The target is a DUF892 family protein from Fulvivirga: MEDITTIKELLAYFLRLIYVTEKELSETLPKIKDELTAPDLKEFFGTESEGKQKQQMRFEMLLRLLNEDPSSTSSNDIVKYLVSTQRKLKEKHGSSDTADHIIVTLYYALINYTINIHEEAIKCSTSLGYDIITRMLKRSIQKEGKLTEKLRILEKSHALPESDAALY

The starting nanobody, numbered sequentially along its chain: QVQLQESGGGLVQAGGSLRLSCAGSGRTSGFAVMAWFRQAPGKEREFVSSIFSDWPIIVYRDSVKGRFTIARDNAANAVYLQMNSLKPEDTAVYYCAAIDDEYGNAYWGQGTQVTVSS

This is the structural model for those sequences.
């Protein structure tokens, strides 16, 4: 991990974290979509994959314009956990309502994680007076907030079964 | 329909100077960031310098600091790169880039050749 001693360095750290998260999600969400059973979930994750690709390109350009290396080797362990969980569920259960629910729950947690990182980046850019960067981040966090709202509706539609038989 | 057009490239001897210009045209409310990148034959396109509109954030690649100066004219939607003490390793196609203020879309020019002879 690089030495972080200034607010400018802290901003760069959060921007890289956003970038790697968007990049890994753009690669991961199509695979998750293919394994889901519910058509509304497939549509949601398909649309999100395209949005994440666009966000990846925006944050890549922003980092380059700040003379920061977007190819920093940090990966997002939470995205890796989502991927490994999806793989295990496929191996054990195939496609099922329970597997769908678990994936939606984990993705909801990832969205909230991403919102928190955006908020910290906004604090940094605001403190630095970087109004353009602050506006770009606010647009990005608005998209994440809309995702949270959509996903809460989808979560209700795919609620956990109330009986032990559904856990098989 | 935003277009960026570079000018000012050419052939110069080592130690010489060039001034690049880039002007934006078409429908735009302005650019949040304007920048220069360059690409030498057989190499990846690399960042040279950027300048942000609202706060004077100016960024330089380390290898050009002290030799290159970026400036912008917001009223003209234009960016300039004054390149002094040029070296043969500065030889590249120089690209103008910009991010629009309204939607955050990125735009690229077609490039202008800079050749620095020994």

All structures and outcomes here are computational predictions, and none comes from an experiment.

The first trial makes the edit F52L in the nanobody's CDR2, and computed binding goes down sharply. F52 rests against the target's L66 and I133, two hydrophobic helix residues. With leucine, the binder has no reliable predicted placement, perhaps because the smaller side chain cannot fill the space between them.

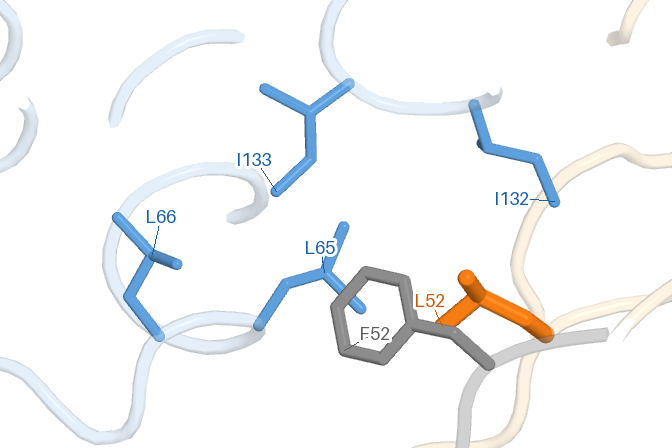
F52L near target L65, L66, I132 and I133, with the old side chain in gray, the new one in orange and the target's residues in blue. Only one of the repeated predictions is pictured each time, with dashes for its possible hydrogen bonds; the text follows the consensus of the predictions, so the two can differ.

G104E, in CDR3, raises computed binding. The glycine only grazes target R139, whereas glutamate forms salt bridges with target R58, R139 and K143. The binder's E102 also gains a salt bridge to R139, although its D101 loses one to target R135. A negative charge seems well suited to this cluster of positive side chains, and the variant becomes the working design.

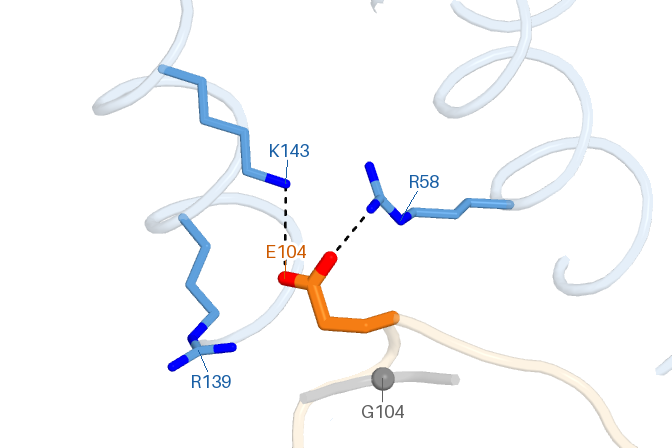
G104E with target R58, R139 and K143.

With S50T in CDR2, computed binding falls a long way. S50 sits against target L65 and hydrogen-bonds to its backbone. Threonine keeps the hydroxyl and adds just a methyl group, yet no dependable complex emerges, which suggests there is little room to spare.

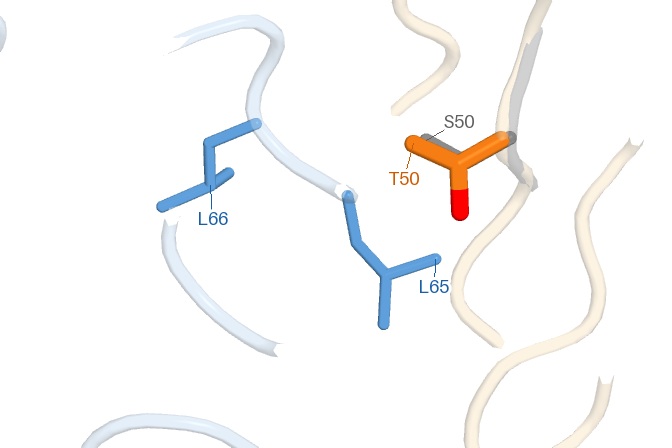
S50T overlaid on the earlier design's pose, beside target L65 and L66.

A106V in CDR3 leaves computed binding about level. Alanine brushes target M61 and valine presses against it more fully, but the extra hydrophobic contact brings no clear benefit. The working design keeps A106.

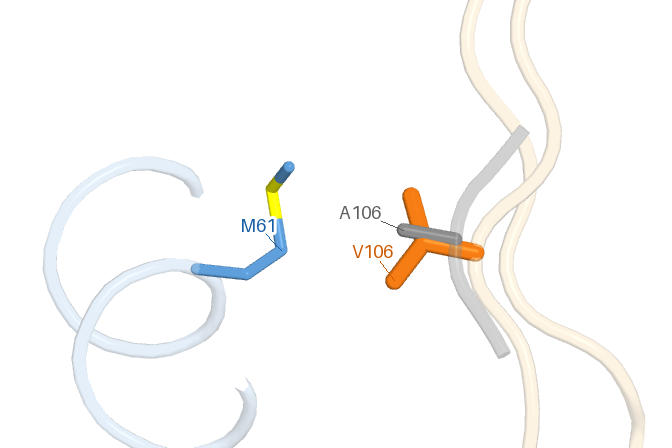
A106V next to target M61.

The next trial combines F52Y in CDR2 with Y103F and E104L in CDR3, and computed binding drops steeply. Beforehand, F52 lies among target L62, L65, L66 and I133, Y103 touches target R58, L62 and M136, and E104 pairs with the positive cluster. Leucine cannot make those salt bridges, but the variant's placement is uncertain and no single edit can be blamed.

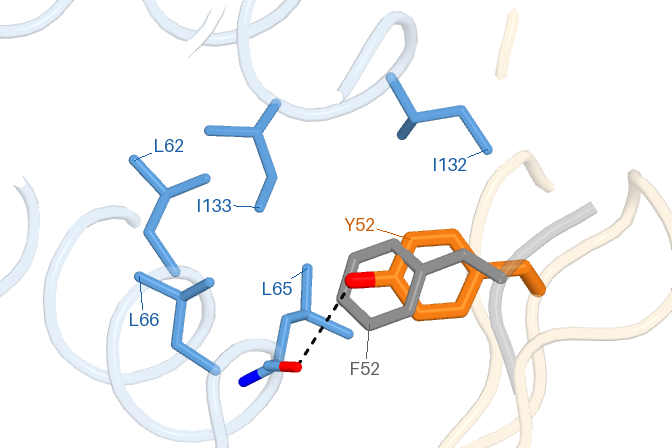
F52Y among target L62, L65, L66, I132 and I133.

S50Y sends computed binding far down. A bulky ring replaces the small serine that bonds to the backbone of target L65, and the binder no longer settles convincingly on the target. As with threonine, crowding is a plausible cause.

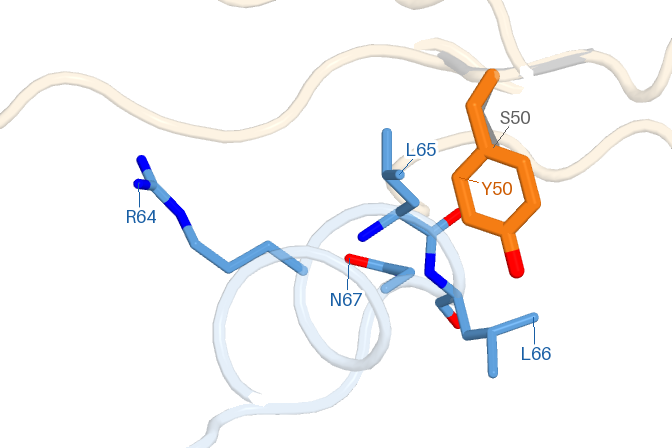
S50Y overlaid on the earlier design's pose, with target R64, L65, L66 and N67.

Computed binding also goes down heavily with S50E. Glutamate loses the hydrogen bond to target L65 and only skims that residue. The binder shifts, and its V33 and F37 come away from L65 too. A longer, charged side chain appears to fit poorly against this hydrophobic stretch.

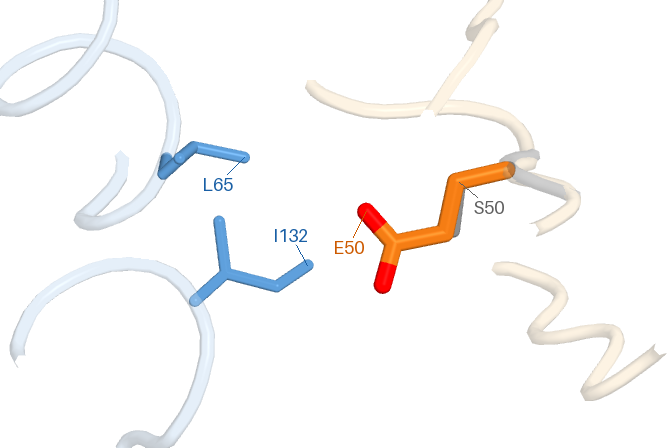
S50E near target L65 and I132, with the old binder overlaid on the new pose.

Together, the CDR2 edits S53T, D54G and I57V lower computed binding greatly. In the working design, S53 grazes target I132, D54 touches I132 and forms a salt bridge with target R135, and I57 leans on target Y130. Glycine removes a side chain and loosens the loop, while valine shortens the reach toward Y130. Either could matter, but there is no trustworthy pose and the edits' effects cannot be separated.

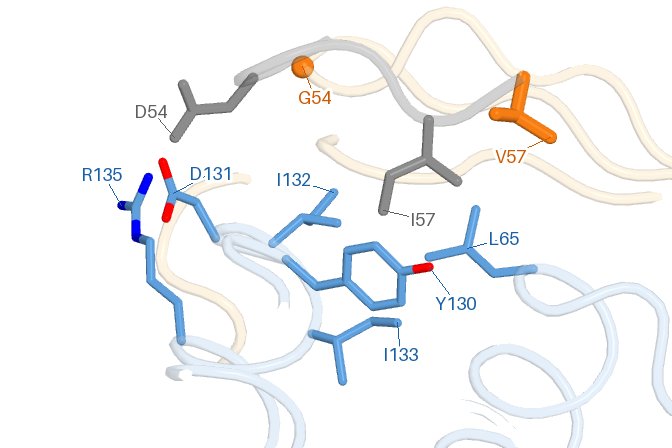
D54G and I57V with target residues including Y130, D131, I132 and R135.

I57L, also in CDR2, takes computed binding up and joins G104E in the working design. Leucine lies against target Y130 just as isoleucine does. Elsewhere, the binder's I99 loses contact with target M61 and its E102 loses the salt bridge to target R139, so the contacts do not explain the gain. Leucine's different branching may simply suit the ring better.

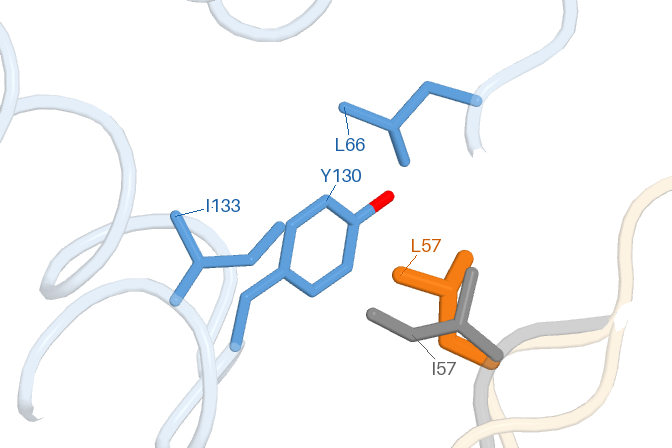
I57L beside target L66, Y130 and I133.

After W55G in CDR2, computed binding is essentially unchanged. Neither residue keeps a lasting contact with the target, which probably explains why so large a side chain is dispensable. The binder's E102 regains its salt bridge to target R139, but the edit is not carried forward.

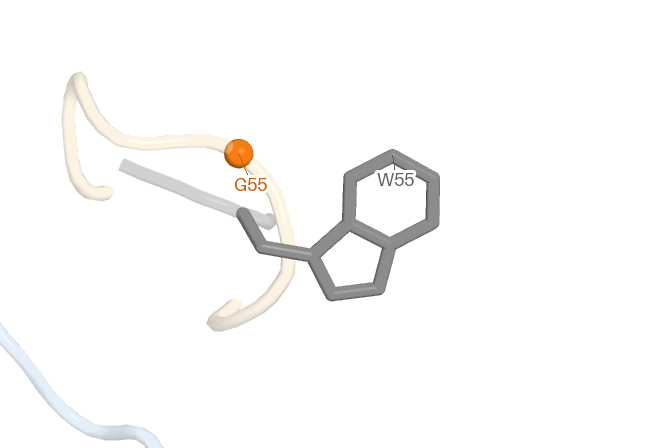
W55G, with no target residue near enough to draw.

Combining V33I in CDR1 with S50G and D54E in CDR2 brings a large fall in computed binding. V33 and S50 both touch target L65, while D54 lies against target I132, close to the like charge of target D131. The variant cannot be placed reliably. Loss of the serine's hydrogen bond is one candidate cause, though this trial does not isolate it.

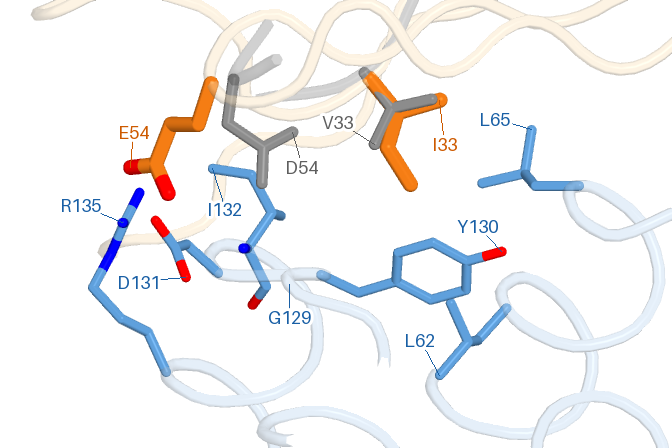
D54E and V33I overlaid on the earlier design's pose, near target L65, D131, I132 and R135.

Computed binding drops far when D54I and L57M in CDR2 accompany E102V in CDR3. The original residues contact target I132, Y130 and R139 respectively, E102 through a backbone hydrogen bond. The edits remove negative charges near a positive part of the target and put a more flexible side chain by Y130. Without a credible pose, the cause stays open.

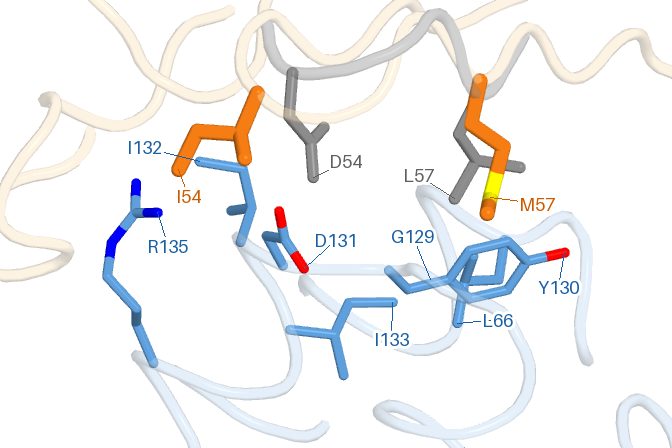
D54I and L57M overlaid on the earlier design's pose, near target Y130, D131, I132 and R135.

F52Y on its own cuts computed binding sharply. F52 is now surrounded by target L62, L66, I132 and I133, and tyrosine leaves the complex poorly defined. Its hydroxyl probably finds neither space nor a hydrogen-bond partner among those hydrophobic side chains. Taken with F52L, this suggests the site prefers a ring with no polar group.

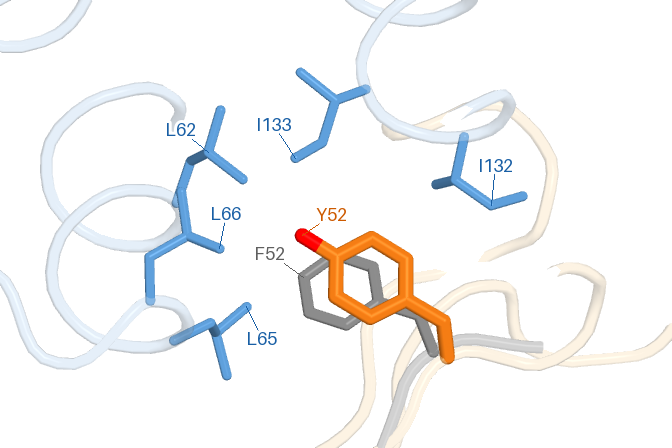
F52Y overlaid on the earlier design's pose, among target L62, L65, L66, I132 and I133.

With F52L, S53Q and D54R together, computed binding again goes far down. All three original residues touch target I132, S53 only lightly, and no reliable pose remains once they are replaced. Arginine might be expected to suit nearby target D131, but any benefit could be masked by F52L, which is damaging by itself in the starting design.

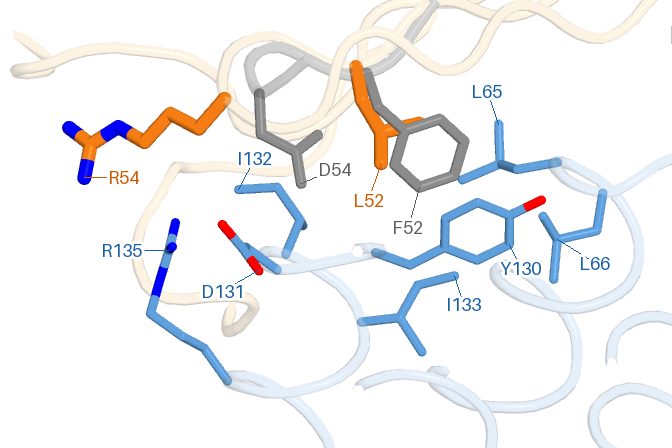
F52L and D54R overlaid on the earlier design's pose, near target L66, D131, I132, I133 and R135.

S50G alone lowers computed binding steeply and leaves the binder's position uncertain. Glycine cannot crowd anything, so bulk is not the whole story here. It does lack the hydroxyl that can bond to the backbone of target L65. Across threonine, tyrosine, glutamate and glycine, the likeliest reading is that this position needs both small size and that hydrogen bond.

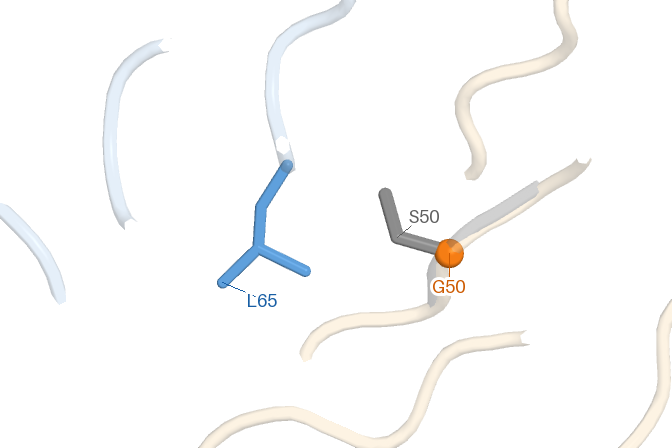
S50G overlaid on the earlier design's pose, beside target L65.

L57E produces a large drop in computed binding. Where leucine rests on target Y130, glutamate holds no steady contact. The binder shifts, its V33 and F37 leave target L65, and its E44 ends up near the like-charged target D69. The hydrophobic contact at position 57 seems to help keep the whole binder in register.

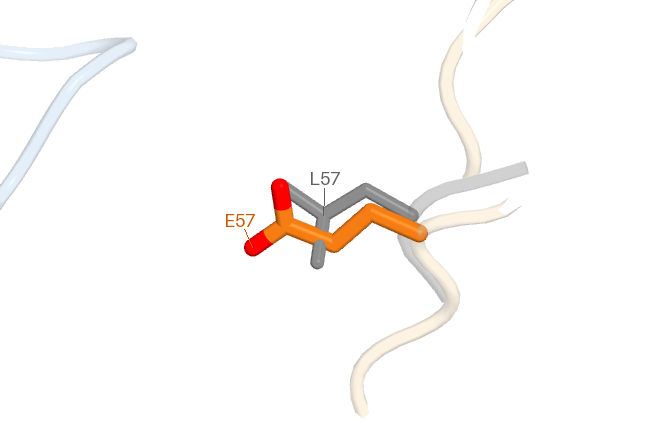
L57E with the old binder overlaid on the new pose and no target residue near enough to draw.

One trial edits all three CDRs with V33I, P56K and E104D, and computed binding goes up. I33 keeps valine's contact with target L65. P56 has no steady partner, but K56 forms a salt bridge with target D131 and hydrogen-bonds to the backbone of target G129. The shorter D104 trades salt bridges with target R58 and K143 for one with R139, and touches target M136. Nearby, the binder's D101 regains its salt bridge with target R135, and its N105 hydrogen-bonds to R58, although F52 loses contact with target L62. The lysine's new bonds are an appealing explanation, but the credit cannot be divided. All three edits enter the working design.

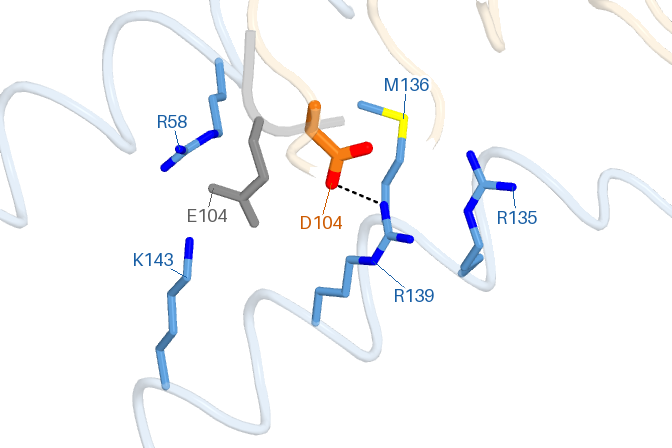
E104D with target R58, R135, M136, R139 and K143.

S53D in CDR2 brings computed binding down. Both serine and aspartate only graze target I132, but the surroundings rearrange. The binder's F52 and V59 lose target L66 and its D54 loses I132, while its A32 and I33 pick up I132 and its I99 reaches target M136. A second negative charge beside D54 may unsettle the loop, and the working design keeps S53.

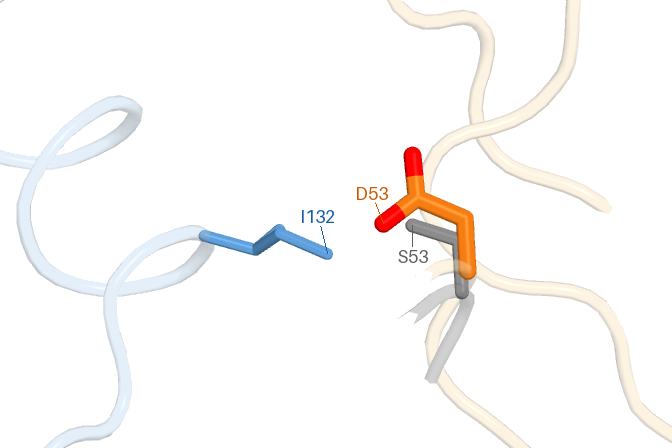
S53D beside target I132.

The best design overall carries V33I, P56K, I57L and G104D, the last reached by way of glutamate. Its computed binding is far above that of the starting nanobody, and its interface is predicted with confidence.

Its sequence is: QVQLQESGGGLVQAGGSLRLSCAGSGRTSGFAIMAWFRQAPGKEREFVSSIFSDWKLIVYRDSVKGRFTIARDNAANAVYLQMNSLKPEDTAVYYCAAIDDEYDNAYWGQGTQVTVSS

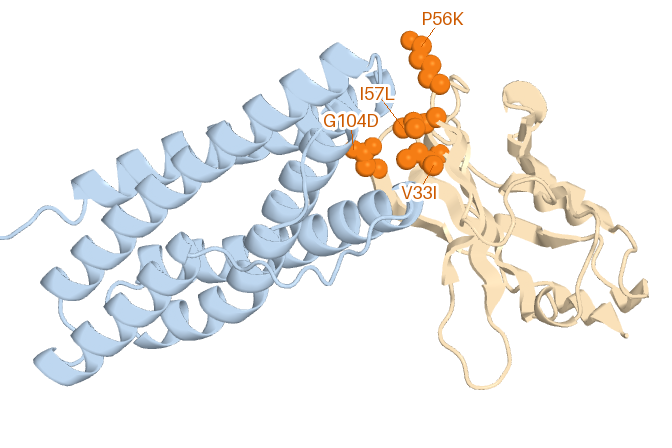
The whole final complex, with the target in pale blue, the binder in pale orange and the side chains that differ from the start as orange spheres.

The predictions favor a binder that covers the target's hydrophobic helix surfaces with closely fitted side chains. Binder I33, F37, F47 and I99 gather around target L65, while I99, A106 and W108 cover target M61. The most demanding positions tested are in CDR2: serine at 50 to bond to the backbone of target L65, phenylalanine at 52 against target L66, I132 and I133, and a hydrophobic residue at 57, preferably leucine, against target Y130.

Around that core, the predictions favor complementary charges: an acidic residue at binder position 104 facing the target's positive cluster around R139 and, less certainly, a lysine at 56 facing target D131. Removing the side chain at binder position 55 or enlarging 106 to valine makes little difference. The edits to avoid, as far as computed binding goes, are replacing S50, shrinking F52 or giving it a hydroxyl, and placing a negative charge at 53 or 57.